# Side-chain substitutions in a minibinder against a DUF4426 protein

The target was a DUF4426 domain-containing protein, possibly represented by a single domain. Its site comprised a face of β-strands with adjoining loops and helical residues.

Target sequence: MVAGFLTTAARAEQMVRYGDYQIHYIAFPSTFLQPEVAKALNIRRSKGIGVINVSVRKERPDGTTEPVSALVKGTATNQVEQQRVLDFQRVEERGGAYSLAQFLFTEGDPLRMDLEVWAEPGGRPFTVTFSTSLYPE

Starting 64-residue minibinder: MMVELTKKDKDGLTLTINVPEENAETAFVMMPVLKLLLLDKKKDRKITITIDKNGDLSIEKEEV

Predicted complex (target, then binder):
Amino acid sequence: MVAGFLTTAARAEQMVRYGDYQIHYIAFPSTFLQPEVAKALNIRRSKGIGVINVSVRKERPDGTTEPVSALVKGTATNQVEQQRVLDFQRVEERGGAYSLAQFLFTEGDPLRMDLEVWAEPGGRPFTVTFSTSLYPE
Amino acid sequence: MMVELTKKDKDGLTLTINVPEENAETAFVMMPVLKLLLLDKKKDRKITITIDKNGDLSIEKEEV
């Protein structure tokens, strides 16, 4: 397959932009986490558990970005329209902030993620929708 | 077009991310978080993360 020569139409999105805000998201199996990290975050490392990370950045006029400690809420919906609420926990580190939620998945089955992101208290949430399919190690 | 992003910390531990060019901005933003979450400073010498055009993530680790 000749990948990527002119194609921009079918790329996997991992960022959505709203004004000066960038919302970055990535999902992966929980078994990719270090055991000590999983324990510290109360995430079970299991073949049927995935993790979604949401990192929000705000662009500055000089082209750099700064982290934003955002509130994230959302749901995961499977192919038969069964919906589960995602319980995001907010994590702040030196120079960074992100939100993590764990979710159940079946190997290869797509889940639709519908997220709302509050970058500012009392503001309107930004919406992020994407699909993900995970394969355990 | 895949691009490669590499960061080496002061202890010589290396994180490399291979991503499609269109995803490079997210890879750059996520690199510190992925290093924190996925790299075991006691065992890993180098971690290579690849994100393909479908968004599927894979990990290769090189241990001490």

All structures and outcomes were computed, and no affinity was measured. A script chose the substitutions, and each candidate was built from and compared with the best design so far.

## The binder helix and its surroundings

The first candidate changed binder Glu22 to Leu, Asn23 to Gly and Lys41 to Glu, and was predicted to bind far more weakly. No reliable complex emerged. Of these loop residues, only Asn23 had even grazed the target, at Ala12 and Gln14, so the contacts did not explain the loss.

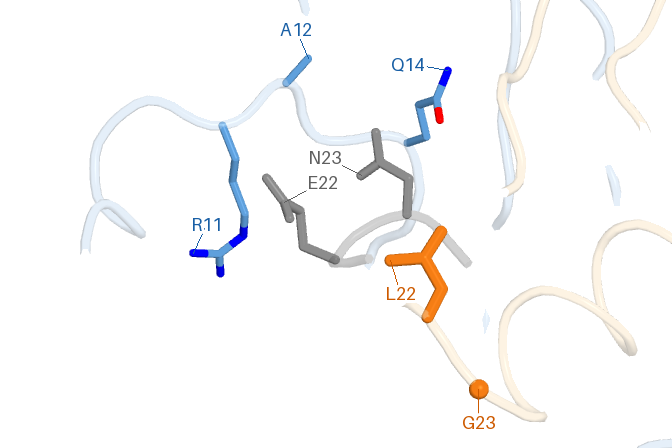
Binder Asn23 to Gly and Glu22 to Leu, overlaid on the earlier pose near target Arg11, Ala12 and Gln14, with old side chains gray, new ones orange and target residues blue. These views use one predicted model apiece and draw its polar contacts as dashes; the text follows the consensus of the predictions, so the two can differ.

Binder Glu25 to Asp with Met30 to Ala sharply reduced predicted binding, leaving the pose uncertain. Glu25 had formed a salt bridge with target Arg17 and a hydrogen bond to Gln22, while Met30 had lain across target His24, Tyr25, Ile26, Asn53 and Ser55. Either shorter replacement may have fallen short of its partners.

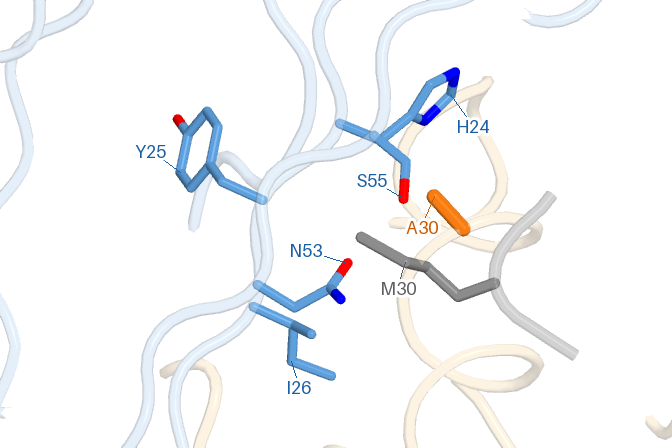
Binder Met30 to Ala, overlaid on the earlier pose near target His24, Ile26 and Asn53.

Predicted binding also fell steeply with binder Leu37 to Arg and Leu57 to Phe, and no dependable pose remained. Leu37 had packed against target Leu33, and Leu57 against target Ile26, Phe28 and Phe32. Burying a charge among nonpolar groups is costly, making arginine a plausible cause.

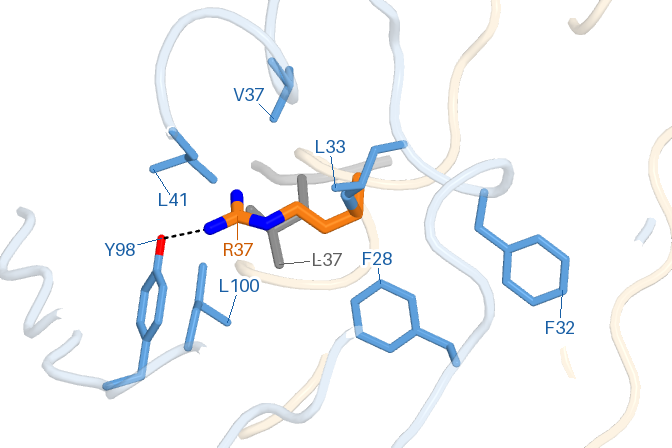
Binder Leu37 to Arg near target Phe28, Leu33 and Leu100.

Binder Asn23 to His with Leu57 to Met left predicted binding essentially unchanged. Histidine hydrogen-bonded to the backbone of target Ala12 and packed against Glu13 and Gln14, without net benefit. Methionine, flexible and similar in size, kept leucine's hydrophobic partners.

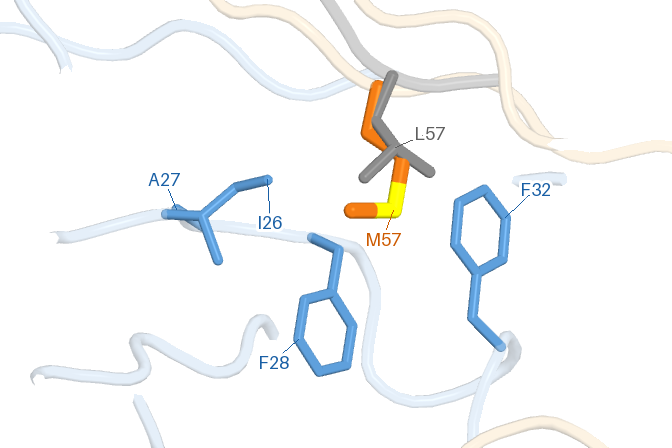
Binder Leu57 to Met near target Ile26, Phe28 and Phe32.

A candidate carrying binder Thr26 to Ile and Asp40 to Ser was predicted to bind much more weakly and could not be placed reliably. Thr26 had hydrogen-bonded to target His24 and the Gln14 backbone, which isoleucine's side chain cannot do. Asp40 had contacted target Gln34, so its replacement may also have mattered.

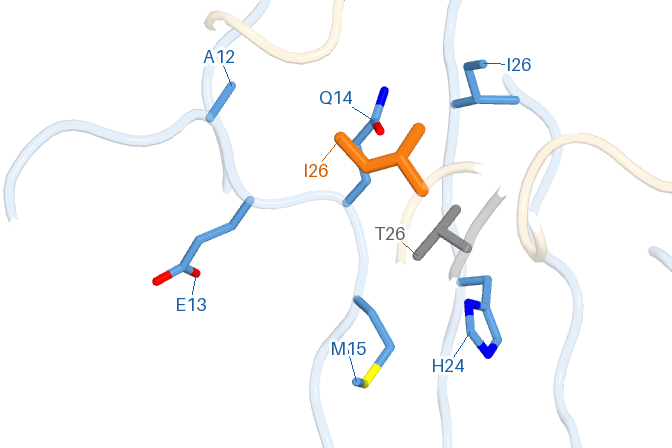
Binder Thr26 to Ile, overlaid on the earlier pose near target Gln14 and His24.

## The helix end and the hydrophobic patch

Predicted binding held about level with binder Leu36 to Thr, Leu37 to Met and Leu39 to Ser. Met37 kept the backbone hydrogen bond with target Gln34 and reached beyond Leu33 to Phe28, Val37 and Leu100. This gain may have offset losses, as binder positions 36, 39 and 40 gave up backbone bonds to Gln34 and binder Met30 lost some packing.

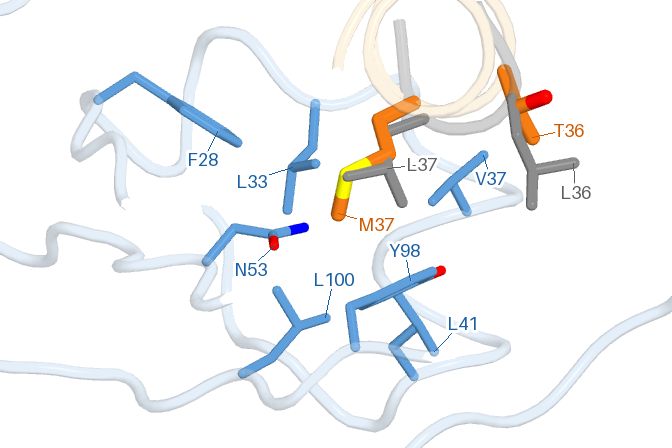
Binder Leu37 to Met and Leu36 to Thr near target Leu33, Val37 and Leu100.

With binder Leu36 to Phe and Ile59 to Val, predicted binding improved, and both substitutions were carried forward. Phe36 packed against target Val37, whereas leucine had met Glu93, and Val59 stayed on target Phe32. The ring's nonpolar partner may have helped, despite binder Asp40 losing its bond to Gln34, but neither substitution was tested alone.

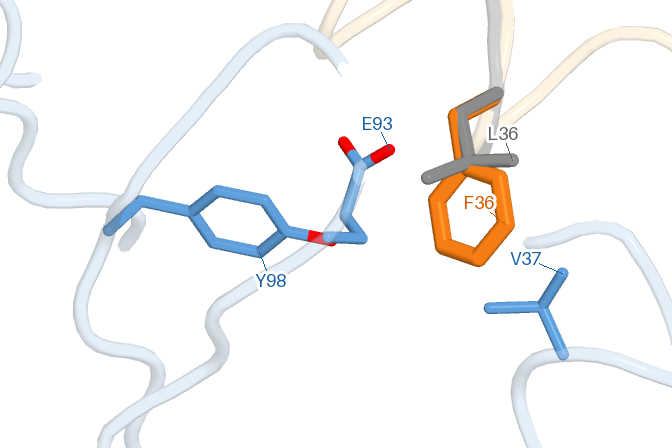
Binder Leu36 to Phe near target Val37, Glu93 and Tyr98.

Binder Val29 to Ala with Leu57 to Val greatly weakened predicted binding and gave no trustworthy pose. Val29 had rested on target His24 and Arg57. Both replacements removed hydrophobic bulk, possibly leaving gaps there and over target Ile26, Phe28 and Phe32.

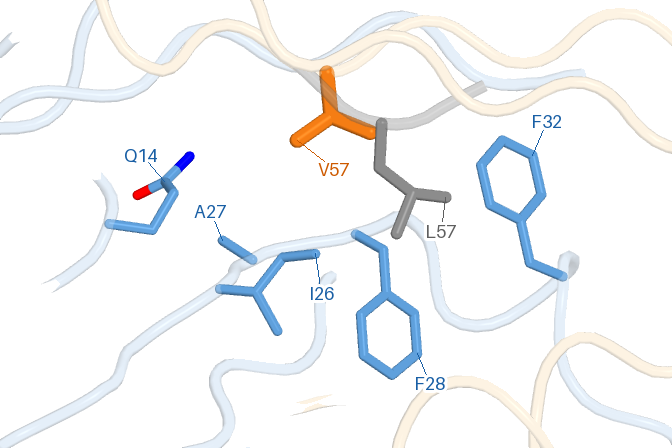
Binder Leu57 to Val near target Ile26, Phe28 and Phe32.

Changing both binder Glu25 and Leu57 to Arg caused a large predicted loss, again without a settled pose. One arginine replaced the acidic partner of target Arg17, and the other brought charge to the hydrophobic patch. Either could have been disruptive.

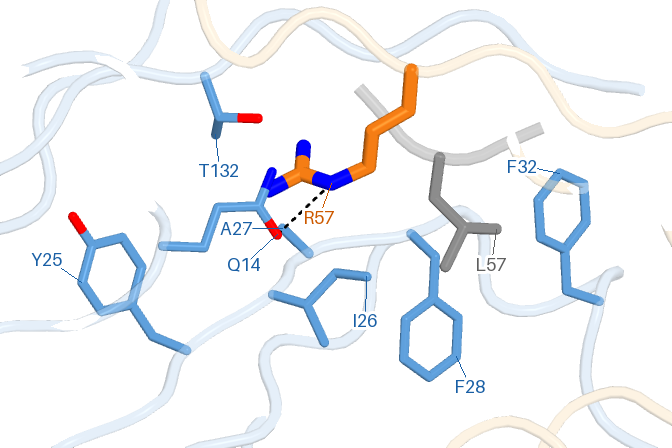
Binder Leu57 to Arg near target Ile26, Phe28 and Phe32.

The candidate with binder Leu37 to Ile and Leu57 to Phe was predicted to bind far more weakly, and its placement was uncertain. Leu37 had packed against target Leu33 and Leu100. Isoleucine branches closer to the backbone and may have fitted poorly, although the larger Phe57 could have contributed.

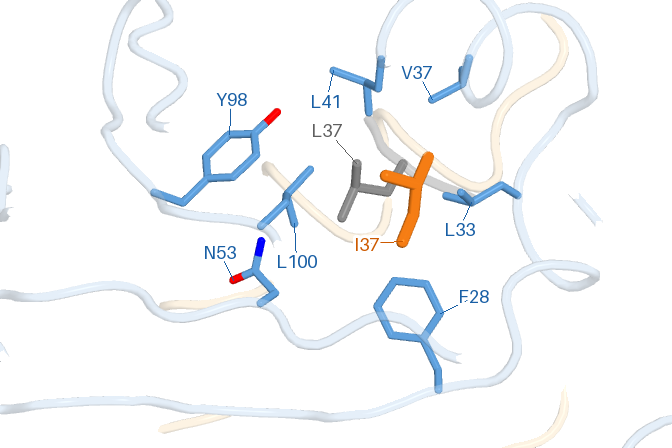
Binder Leu37 to Ile near target Leu33 and Leu100.

## The strand face and neighboring loops

Binder Asn23 to Leu with Val33 to Ile was predicted to bind more tightly and became the best design so far. Leu23 packed against target Glu13 and Gln14, where asparagine had only brushed Gln14. Ile33 remained on target Tyr98, perhaps covering the ring more fully with its extra carbon.

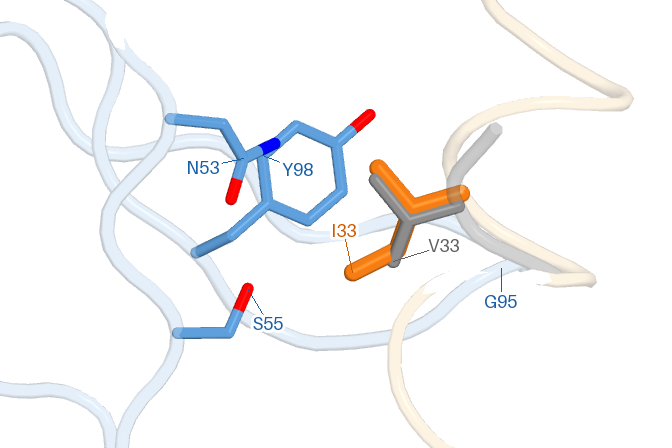
Binder Val33 to Ile near target Gly95 and Tyr98.

Predicted binding was reduced by binder Glu25 to Lys with Leu57 to Phe. Lysine replaced the salt bridge to target Arg17 with a like-charge encounter, the likelier cause. Phe57 retained leucine's partners, suggesting that the position 37 substitutions had contributed to the earlier, larger losses involving Phe57.

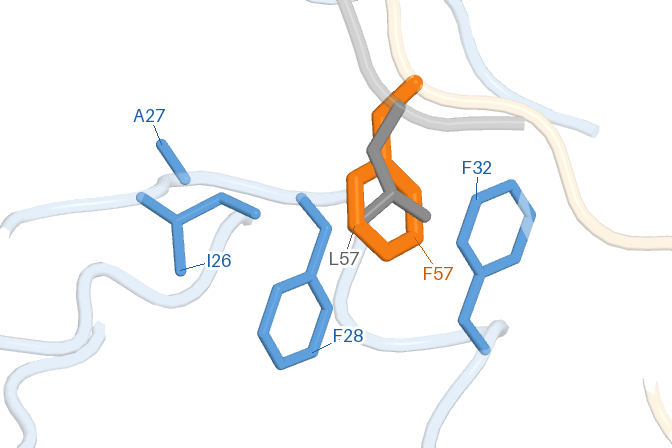
Binder Leu57 to Phe near target Ile26, Phe28 and Phe32.

Reverting binder Ile33 to Val and Val59 to Ile lowered predicted binding. Their partners remained target Tyr98 and Phe32, respectively. Finer differences in fit presumably mattered, but the two effects could not be separated.

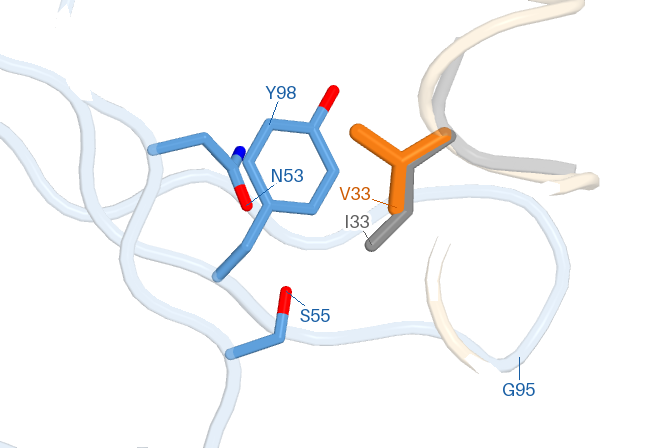
Binder Ile33 to Val near target Gly95 and Tyr98.

A candidate combining binder Leu23 to Tyr, Ile33 to Val and Asp56 to Lys was predicted to bind more weakly. Tyr23 hydrogen-bonded to the backbone of target Arg11 and Lys56 packed against target Tyr135, while binder Ile51 lost target Ile26. Val33, still on Tyr98, was shared with the preceding candidate, which suggested without proving that isoleucine fitted better.

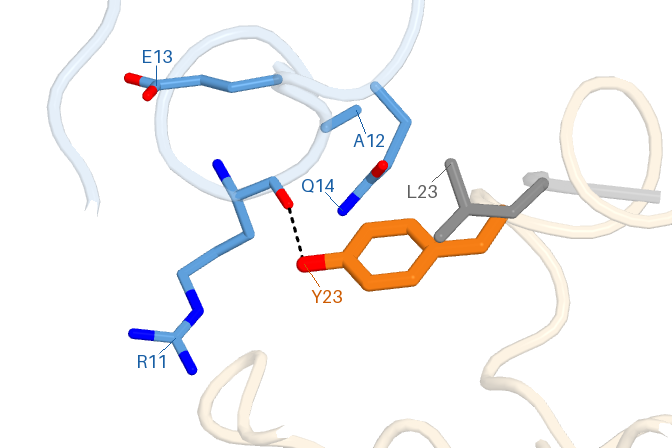
Binder Leu23 to Tyr near target Arg11, Ala12 and Gln14.

Binder Val19 to Ala, Lys53 to Glu and Asp56 to Asn improved predicted binding, and all were retained. Ala19 made no persistent contact, Glu53 grazed target Ala12, and Asn56 lightly touched target Ser133, Leu134 and Tyr135. Elsewhere, binder Thr26 regained its bond to the target Gln14 backbone and binder Leu38 lost target Leu33. These small shifts offered no clear explanation.

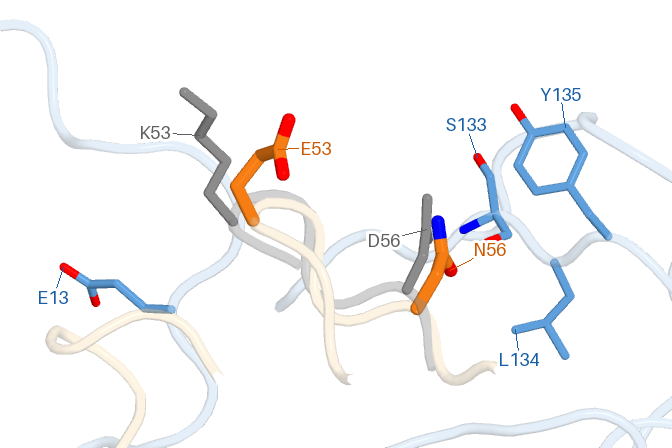
Binder Asp56 to Asn and Lys53 to Glu near target Glu13, Ser133, Leu134 and Tyr135.

A large drop in predicted binding followed binder Thr26 to Glu, Leu39 to Thr and Lys42 to Arg. Glu26 still bonded to target His24 but not to the Gln14 backbone. Thr39 lost the bond to target Gln34, and Arg42 the salt bridge to target Glu36. Binder Glu25 also lost its salt bridge and Met30 some packing, suggesting that the longer glutamate may have unsettled the helix's fit.

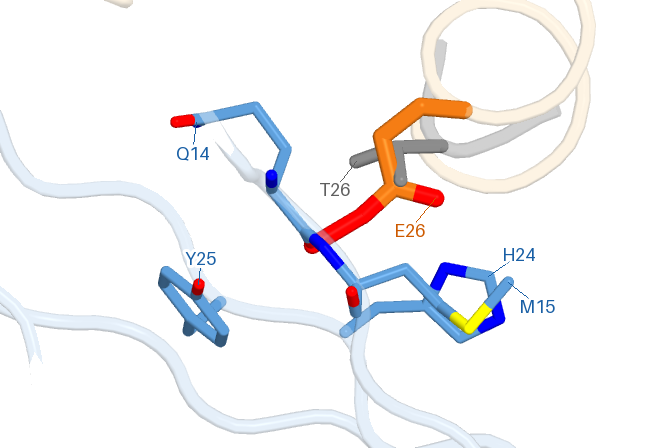
Binder Thr26 to Glu near target Gln14 and His24.

## The interface margins and binder strands

Binder Leu38 to Tyr with Asp40 to Leu was predicted to bind much more weakly, with no reliable pose. Leu38 had packed against target Phe28 and Phe32, whereas Asp40 had only skimmed target Gln34. Tyrosine's bulk or hydroxyl may have suited that aromatic patch poorly, although Leu40 could not be excluded.

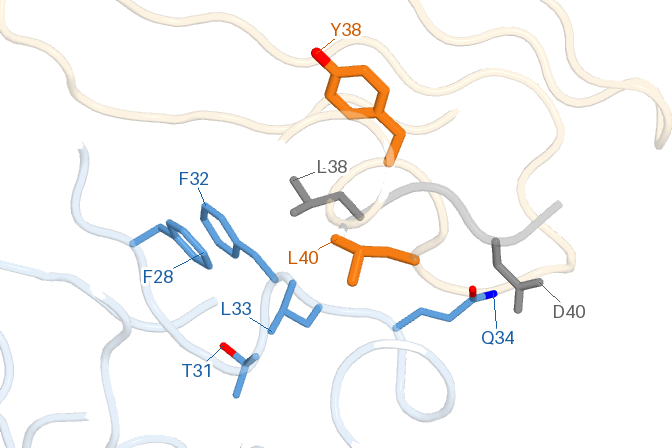
Binder Leu38 to Tyr and Asp40 to Leu near target Phe28, Phe32 and Gln34.

Predicted binding improved with binder Asn18 to Lys and Ile47 to Val, and both were kept. Neither strand position contacted the target consistently, before or after. Backbone bonding to target Gln34 shifted from binder Phe36 and Leu39 to Leu38, and Phe36 left target Val37. Any benefit was presumably indirect.

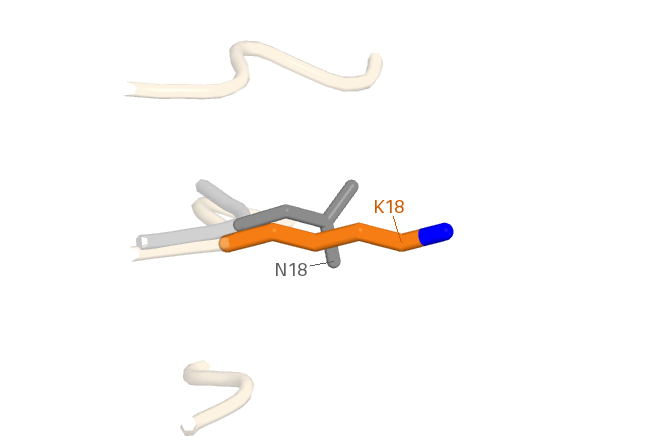
Binder Asn18 to Lys, with no target residue close enough to be drawn.

Binder Leu23 to Ala, Glu25 to Lys and Pro32 to Asn markedly reduced predicted binding. Ala23 barely reached target Gln14, Lys25 faced the like-charged target Arg17, and Asn32 lost proline's packing on target Gly95. New contacts elsewhere, including binder Pro20 and Glu22 on target Ala12, evidently did not compensate.

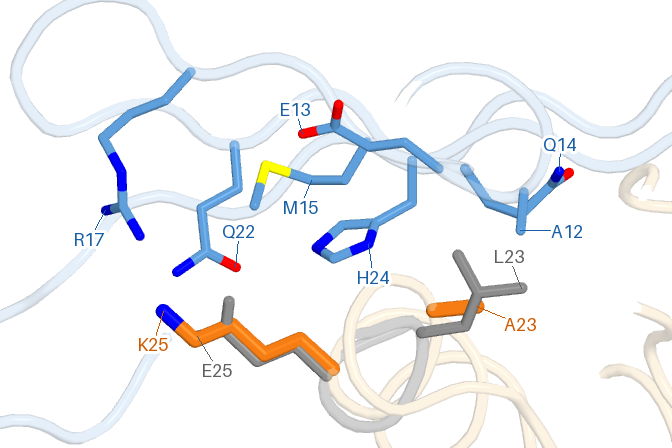
Binder Glu25 to Lys and Leu23 to Ala near target Gln14, Arg17 and Gln22.

## The complete interface

The best design overall arose from Asn18 to Lys with Ile47 to Val, and also carried Ala19, Leu23, Ile33, Phe36, Glu53, Asn56 and Val59. It was predicted to bind far more tightly than the starting design, with a confidently modelled interface.

Final sequence: MMVELTKKDKDGLTLTIKAPEELAETAFVMMPILKFLLLDKKKDRKVTITIDENGNLSVEKEEV

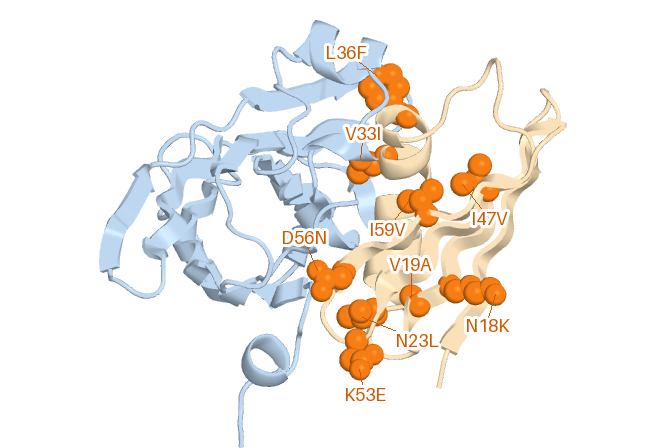
The final complex, with the target pale blue, the binder pale orange and side chains differing from the start as orange spheres.

Although substitutions were always tested in groups, the predictions favored a helix with polar anchors followed by hydrophobic packing. Binder Glu25 paired with target Arg17, and the small polar Thr26 bonded to target Gln14 and His24. Binder Val29 and Met30 covered the strand face around His24, with Ile33 on target Tyr98. Binder Leu23, Pro32 and Phe36 flanked these contacts, meeting target Gln14, Gly95 and Glu93, respectively.

At the hydrophobic patch, the predictions favored leucine or methionine at binder positions 37 and 57, against target Leu33 and against Ile26, Phe28 and Phe32, respectively. Binder Leu38, Ile51 and Val59 completed this packing, with backbone bonds to target Gln34 alongside. They disfavored combinations that placed positive charge at binder position 25, put arginine in the patch, shortened positions 25, 29, 30 or 57, or introduced Ile26, Glu26, Ile37 or Tyr38. Extra peripheral contacts did not reliably improve predicted binding.